Substitutions in a helical minibinder against a DUF4252 domain-containing protein

The starting design is an 87-residue, three-helix minibinder that lies along a largely helical face of its target, a DUF4252 domain-containing protein. Every structure and binding outcome described here comes from computation, not experiment.

Target sequence: MNHKILGLFSLLILSAVAYAQTGMDSTTAASPVKTLTLKQYNTYLNGPDLSALALPATMNDYPMPDRVLKLQRELKLTAAQVDKVKGINSYLQLKKTEIGQSIIRNEKALDRLFSTHKVDDGNIIFFATQSGSYQGEYRTAVLSACYNTYKVLTPVQLSTLRGLKNHN

Starting binder sequence: EEERERERDRYMEKLALGREPDTREQMAKHAAERLAQLEAGLAAYEKYLREKGGDDNDEGLKLMREEVEAEAKELARAKRRSEKAKQ

Here is the predicted structure of the unmutated complex.
Amino acid sequence: MNHKILGLFSLLILSAVAYAQTGMDSTTAASPVKTLTLKQYNTYLNGPDLSALALPATMNDYPMPDRVLKLQRELKLTAAQVDKVKGINSYLQLKKTEIGQSIIRNEKALDRLFSTHKVDDGNIIFFATQSGSYQGEYRTAVLSACYNTYKVLTPVQLSTLRGLKNHN
Amino acid sequence: EEERERERDRYMEKLALGREPDTREQMAKHAAERLAQLEAGLAAYEKYLREKGGDDNDEGLKLMREEVEAEAKELARAKRRSEKAKQ
Repeated sequence: MNHKILGLFSLLILSAVAYAQTGMDSTTAASPVKTLTLKQYNTYLNGPDLSALALPATMNDYPMPDRVLKLQRELKLTAAQVDKVKGINSYLQLKKTEIGQSIIRNEKALDRLFSTHKVDDGNIIFFATQSGSYQGEYRTAVLSACYNTYKVLTPVQLSTLRGLKNHN
Repeated sequence: EEERERERDRYMEKLALGREPDTREQMAKHAAERLAQLEAGLAAYEKYLREKGGDDNDEGLKLMREEVEAEAKELARAKRRSEKAKQ
């Protein structure tokens, strides 16, 4: 390897990257954000599974949009219903990634404030309150998706879905 | 066949979003609400800094302004998507 980048970055990256490269090769690679594991970081980037936050809806027969799409044959969804539920699911995925990016920025800001010792009561309140707001946005997004999916389905389809849930 | 299936999925998704213009409008509304919340928090922190004698070089203030800018860009994107859905 004859590139100046490889030589210089290999020396600096090899000392810090000898620790991180070992982790990266073994699925314990360092996150781009110091306070997040790589798994946490990738989860926020790609959109977390929100099914646990959806339990108030799914336990009460307001289904997740992706479950309805997986069962579209059993539920005999019309093409119009499939389109609507796909739209609901796509909106949920967009919200997940938007919220995840905001959470990542929030983590970076907090890490920078504490690591530079520039933290104060006011900026703790700002970033910590906003972090809680982002968690609320996750729950709103998934509960709204379930509610909107429910409104797409007919009473017969909802009864069919309830039977599939119990039948496993 | 897989490429043809992906093109069909994109087309169906476009139709769903185009047939549901209130969905794109709702995304823009949520982005605007998020931005307004951040702007209110920024204003509150600016007041806090004035009360304790801080200045514009404060690192927290810089980071808050960056967050507001990032969310303003997301709002502009959401508005463009909403406007296209109405056409």

Binder helices 2 and 3 supply most of the contact. At one end, binder Thr23 and Met27 rest against target Tyr91. In the middle, binder Arg34 pairs with target Glu137, and binder Glu67 and Glu71 with target Arg105. At the other end, binder Leu38, Leu63 and Met64 cover the target's Phe126 and Phe127 patch, and binder Tyr45 and Tyr48 meet target Asp120. All substitutions are in the binder, and each round modifies the baseline, the best design so far.

Round 1. The substitution p.Met27Arg replaces a helix 2 methionine lying against target Tyr91 and Leu94. The predicted outcome is a loss of binding, and the baseline stays. The variant cannot be placed reliably on the target, but a charged group probably suits this aromatic and aliphatic surface poorly.

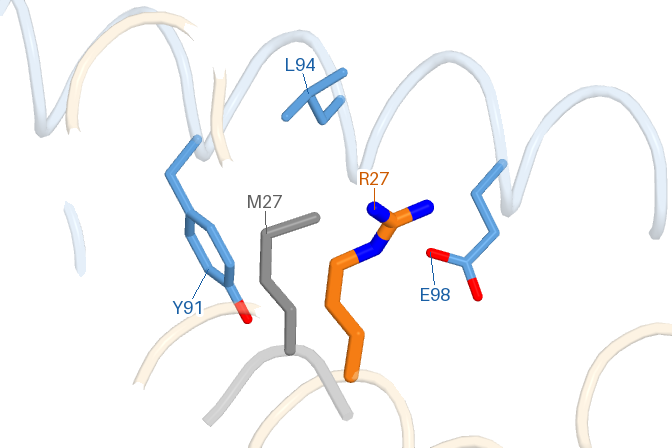
Binder p.Met27Arg, with the old side chain in gray, the new one in orange, and target Tyr91, Leu94 and Glu98 in blue. Each close-up shows one of several predicted models, with close polar atoms joined by dashes; the text goes by what most predictions agree on, which may be fewer bonds.

Round 2. Binder Lys52, in helix 2, has no persistent target contact. The binder is modified through p.Lys52Asp, and its predicted affinity holds steady. Aspartate also finds no lasting partner, which may explain why the charge reversal is tolerated. Binder Arg19 newly meets target Gly87, but the baseline is unchanged.

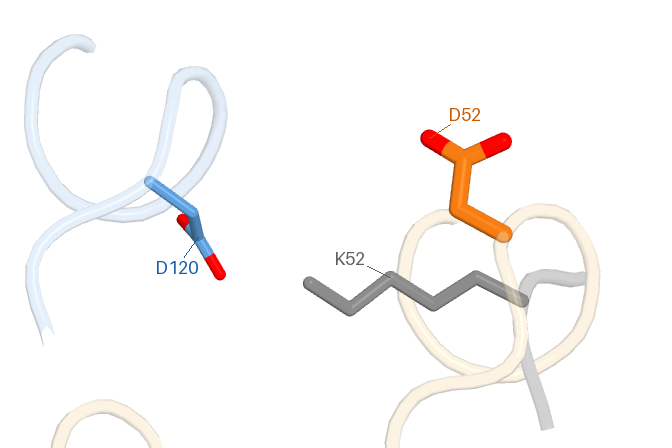
Binder p.Lys52Asp, shown with target Asp120.

Round 3. This round combines p.Gly18Asn, p.Gln37Arg and p.Tyr48Lys. Binder Gly18 has no stable partner, Gln37 hydrogen-bonds to target Ser133, and Tyr48 rests on target Asp120 and Gly122. Set against the baseline, the variant is indistinguishable in computed binding and is not kept. Binder Arg37 preserves the hydrogen bond, Asn18 and Lys48 stay unengaged, and Tyr45 loses its hydrogen bond to target Asn123. The ring at position 48 appears dispensable.

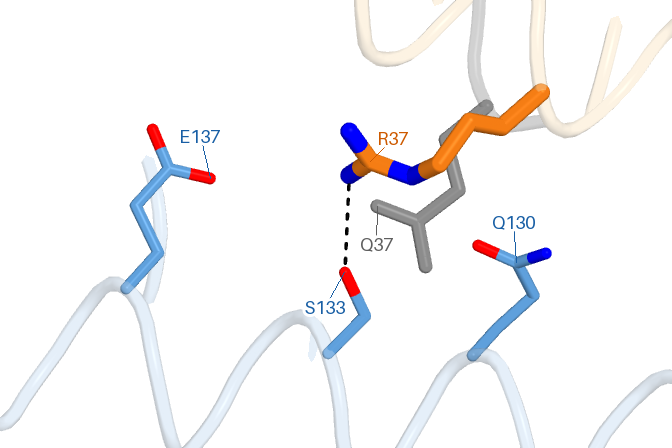
Binder p.Gln37Arg, shown with target Gln130, Ser133 and Glu137.

Round 4. The substitutions are p.Met12Arg, p.Met27Val and p.Tyr45Val. Binder Met12 grazes target Asp83, Met27 covers target Tyr91 and Leu94, and Tyr45 lies against target Gly122 while hydrogen-bonding to target Asp120 and Asn123. Given these changes, binding is expected to diminish, so the baseline stands. No dependable arrangement of the complex emerges. Valine lacks both methionine's reach and tyrosine's hydroxyl, and either could matter, but the individual effects are unresolved.

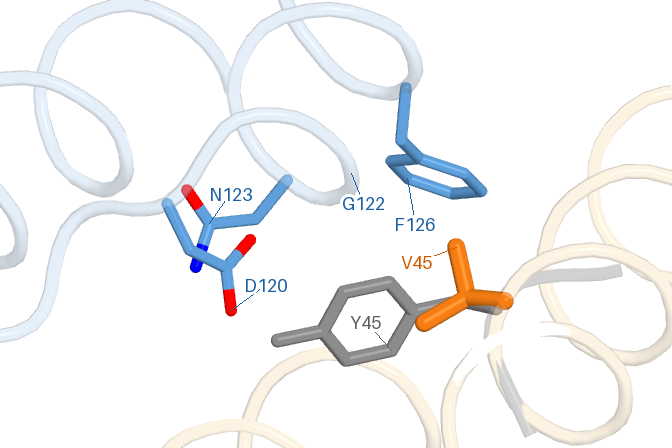
Binder p.Tyr45Val, with the variant superposed on the earlier design's pose, beside target Asp120, Gly122, Asn123 and Phe126.

Round 5. Here p.Ala16Tyr and p.Gly41Ile accompany p.Glu67Ile. Binder Ala16 contacts target Asp83, Gly41 brushes target Phe126, and Glu67 forms a salt bridge with target Arg105 and a hydrogen bond with target Tyr134. If tested, the variant is predicted to come out far behind the baseline, and it is dropped. Its placement is uncertain. Isoleucine cannot reproduce glutamate's polar bonds, and enlarging the small residues may crowd the interface, though no single cause is isolated.

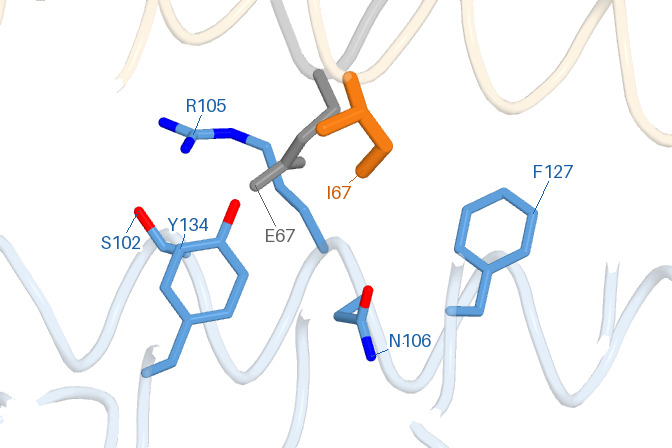
Binder p.Glu67Ile, shown with target Ser102, Arg105, Asn106, Phe127 and Tyr134.

Round 6. The substitution p.Arg24Leu replaces a helix 2 arginine that has no consistent target contact. The predicted outcome is a large gain in binding, and the variant becomes the baseline. Leu24 itself only skims target Leu94, but binder Leu15 now settles against target Gln93 and Leu94, and binder Arg34 against target Ile99. Exchanging a charge for a compact nonpolar group plausibly helps the surrounding helices seat, making the benefit mostly indirect.

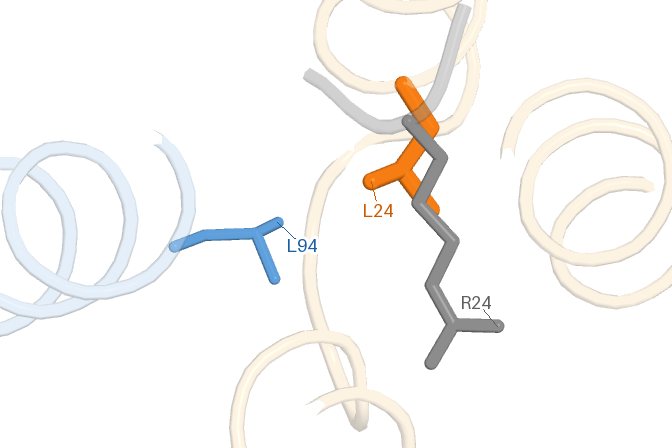
Binder p.Arg24Leu, with the old binder superposed on the new pose, beside target Leu94.

Round 7. Binder Thr23 touches target Tyr91, whereas binder Glu2 and Glu66 lack regular partners. The binder is modified through p.Glu2Trp, p.Thr23Tyr and p.Glu66Phe, and its predicted affinity falls sharply, leaving the baseline in place. Trp2 stays free, Tyr23 meets target Tyr91 and Ser144, and Phe66 meets target Arg105. The binder shifts, gaining contacts along helix 3 while its Met12 leaves target Thr97 and Glu98 and its Leu15 leaves target Gln93. The added bulk may pry helix 1 away.

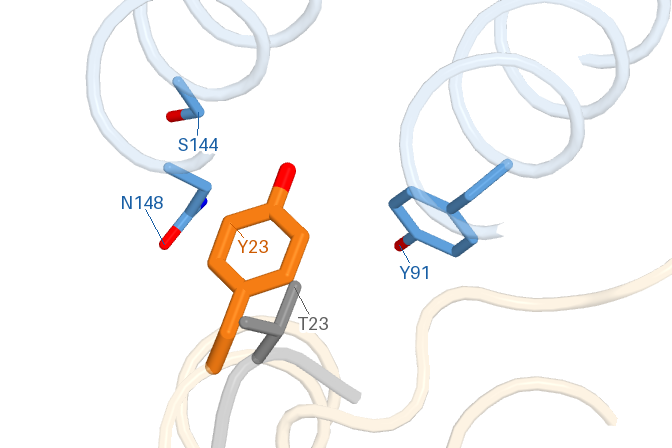
Binder p.Thr23Tyr, with the old binder superposed on the new pose, beside target Tyr91, Ser144 and Asn148.

Round 8. This variant carries p.Glu1Trp, p.Arg19Asn and p.Glu66Trp. Of the replaced residues, only Arg19, in the loop after helix 1, steadily contacts the target, at Ser90. Compared with the baseline, modelled binding is inferior, and the variant is set aside. Asn19 hydrogen-bonds to target Ser90 and binder Arg8 to the backbone of target Thr97, while neither tryptophan engages. These contacts do not explain the loss.

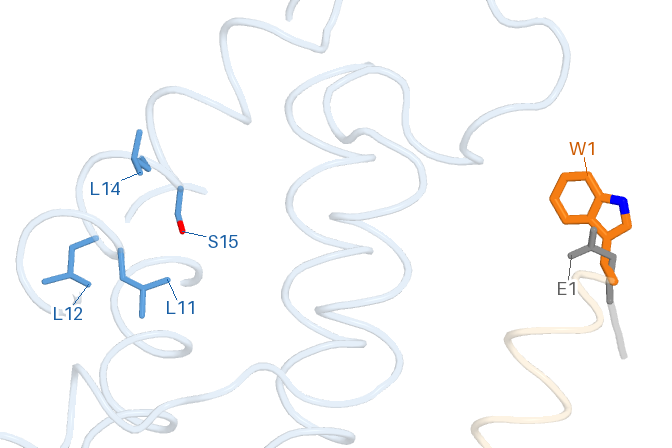
Binder p.Glu1Trp, shown with target Leu11, Leu12, Leu14 and Ser15.

Round 9. The substitutions p.Glu5Leu and p.Arg19Val replace an unengaged helix 1 glutamate and the loop arginine resting on target Ser90. Given this pair, binding is expected to improve, and both enter the baseline. Leu5 grazes target Leu45, Val19 fits against target Ser90 and Tyr91, and binder Leu15 also reaches that serine. This nonpolar packing seems to outweigh what is lost: binder His30's hydrogen bond to target Lys95 and binder Arg34's packing against target Glu98 and Ile99.

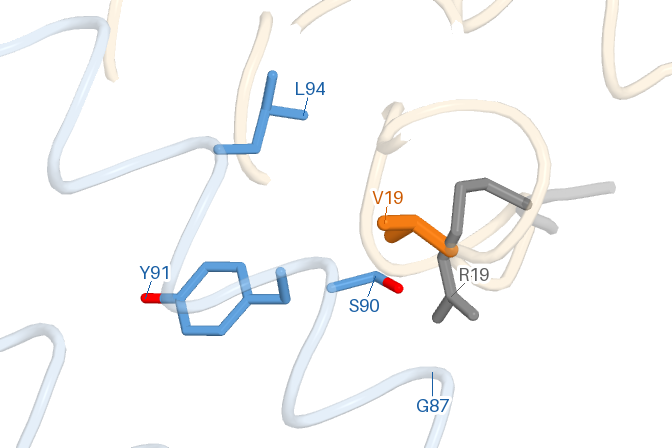
Binder p.Arg19Val, shown with target Gly87, Ser90, Tyr91 and Leu94.

Round 10. The reversion p.Leu5Glu removes the leucine lightly touching target Leu45. If tested, it is predicted to come out level with the baseline, which retains Leu5. Glu5 has no lasting contact, and binder Leu15 withdraws from target Ser90. Because this variant still carries Val19, the previous gain probably owes most to p.Arg19Val.

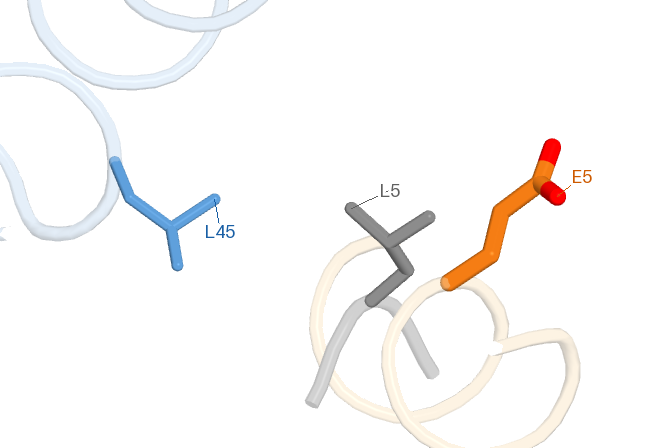
Binder p.Leu5Glu, shown with target Leu45.

Round 11. This round pairs p.Arg8Lys with p.Tyr48Gly. Binder Arg8, in helix 1, lies along target Leu45, Thr97 and Gln101, hydrogen-bonding to the last, while binder Tyr48 covers target Asp120 and Gly122. The predicted outcome is no real change in binding, and neither is kept. Lys8 retains the packing without the hydrogen bond, and Gly48 loses contact. As in round 3, Tyr48 seems to contribute little.

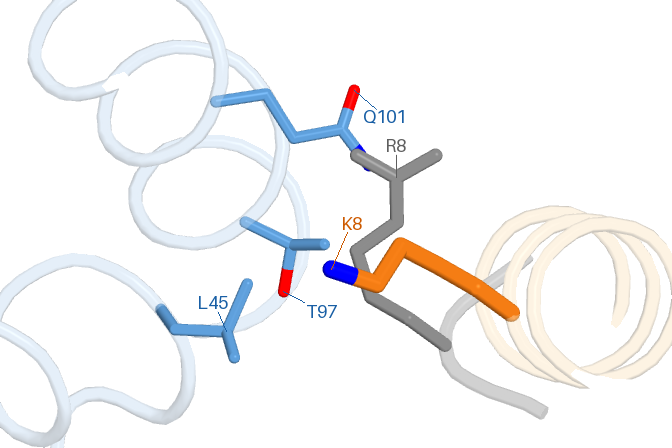
Binder p.Arg8Lys, shown with target Leu45, Thr97 and Gln101.

Round 12. Binder Leu15, in helix 1, contacts target Ser90, Gln93 and Leu94, while binder Glu71, in helix 3, bonds with target Ser102 and Arg105. The binder is modified through p.Leu15Asn and p.Glu71Gln, and its computed affinity holds steady, so the baseline remains. Asn15 keeps only target Ser90. Gln71 loses the salt bridge but hydrogen-bonds to target Ser102 and Tyr134, which may compensate.

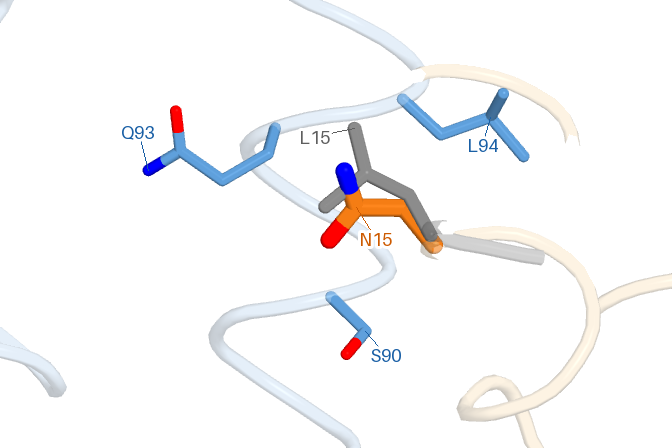
Binder p.Leu15Asn, shown with target Ser90, Gln93 and Leu94.

Round 13. The substitutions are p.His30Gln, p.Met64Ile and p.Arg81Leu. Binder His30 and Arg81 just reach target Lys95 and Leu94, respectively, and binder Met64 lies against target Asn123, Phe126 and Phe127. Set against the baseline, the variant shows superior predicted binding and replaces it. Gln30 hydrogen-bonds to target Tyr91 and Lys95, Ile64 keeps the phenylalanine contacts, and Leu81 remains marginal. Binder Arg8 gains hydrogen bonds to the target backbone at Thr97 and Glu98, binder Met27 trades target Lys95 for Glu98, and binder Glu59 leaves target Leu113. The new hydrogen bonds may help, but no substitution can be credited alone.

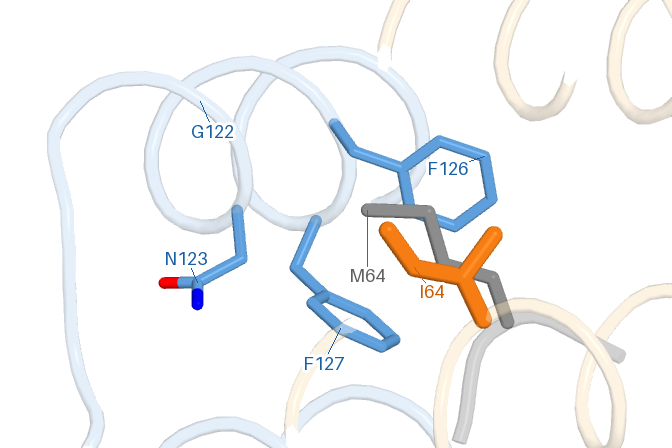
Binder p.Met64Ile, shown with target Gly122, Asn123, Phe126 and Phe127.

Round 14. This variant combines p.Leu38Val, p.Leu63Thr and p.Glu74Gln. Binder Leu38 contacts target Phe126 and Gln130; binder Leu63 contacts target Arg112, Leu113 and Phe127; and binder Glu74 sits near the similarly charged target Glu98. Given these changes, expected binding is unaltered, and the baseline stays. Val38 loses target Phe126, Thr63 adds target Ala109 and a hydrogen bond to target Arg112, and Gln74 hydrogen-bonds to target Ser102 and the Glu98 backbone. Binder Glu66 pairs with target Arg112, while binder Arg8 loses its backbone bonds. Gains and losses may cancel.

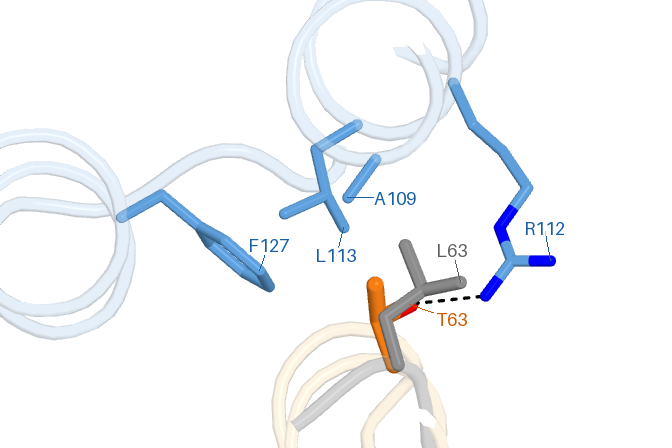
Binder p.Leu63Thr, shown with target Ala109, Arg112, Leu113 and Phe127.

Round 15. The substitutions are p.Leu5Glu, p.Gly18His and p.Gln37Arg. Binder Leu5 skims target Gln101, Gly18 brushes target Gly87, and Gln37 hydrogen-bonds to target Ser133. If tested, the variant is predicted to come out level with the baseline, and it is not adopted. Glu5 and His18 remain peripheral. Arg37 keeps the hydrogen bond and adds a salt bridge to target Glu137, perhaps of little value because binder Arg34 already pairs with that carboxylate.

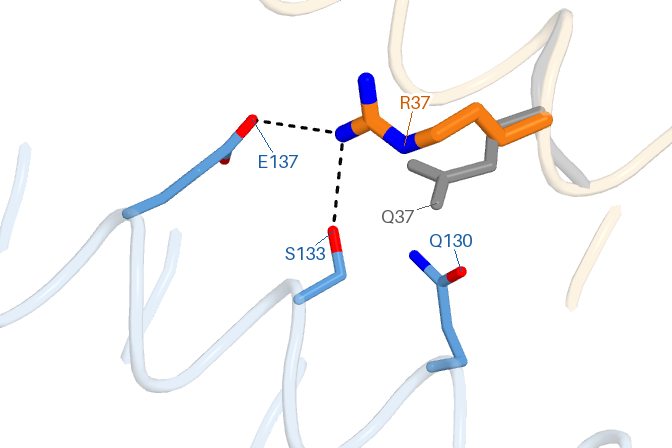
Binder p.Gln37Arg, shown with target Gln130, Ser133 and Glu137.

The best design overall is that of round 13, which is predicted to bind far better than the start. It carries p.Glu5Leu, p.Arg19Val, p.Arg24Leu, p.His30Gln, p.Met64Ile and p.Arg81Leu.

Final binder sequence: EEERLRERDRYMEKLALGVEPDTLEQMAKQAAERLAQLEAGLAAYEKYLREKGGDDNDEGLKLIREEVEAEAKELARAKRLSEKAKQ

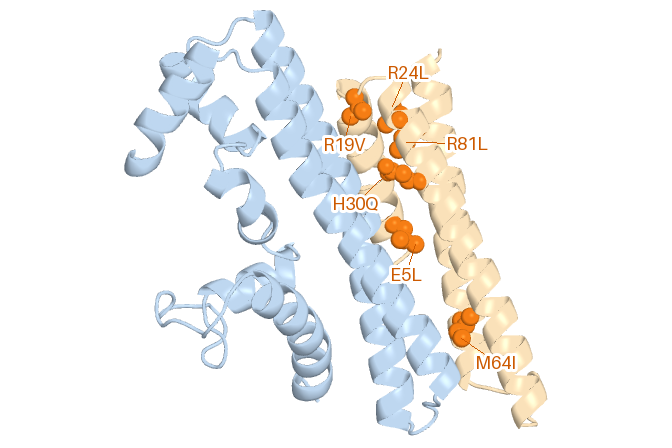
The final complex, with the target in pale blue, the binder in pale orange, and side chains that differ from the start as orange spheres.

The predictions favor a binder with nonpolar patches on either side of a polar center. Around target Tyr91 and Leu94, they favor moderately sized nonpolar side chains: binder Leu24 most clearly, along with Met27 and probably Val19. Binder Gln30 adds hydrogen bonds nearby. In the center, the modelled interface matches binder Arg34 to target Glu98 and Glu137, and binder Glu67 and Glu71 to target Arg105, although glutamine appears acceptable at 71. At the far end, aliphatic binder residues at 38, 63 and 64 cover target Phe126 and Phe127, with some tolerance for smaller side chains, and binder Tyr45 hydrogen-bonds to target Asp120 and Asn123.

Binder positions 5, 18, 37 and 48 look permissive. The predictions disfavor arginine at binder positions 24 and 27. Less certainly, because the substitutions come in combination, they also disfavor added bulk at 16, 23 and 41, aromatic residues at 66, and removal of the polar groups of Tyr45 and Glu67.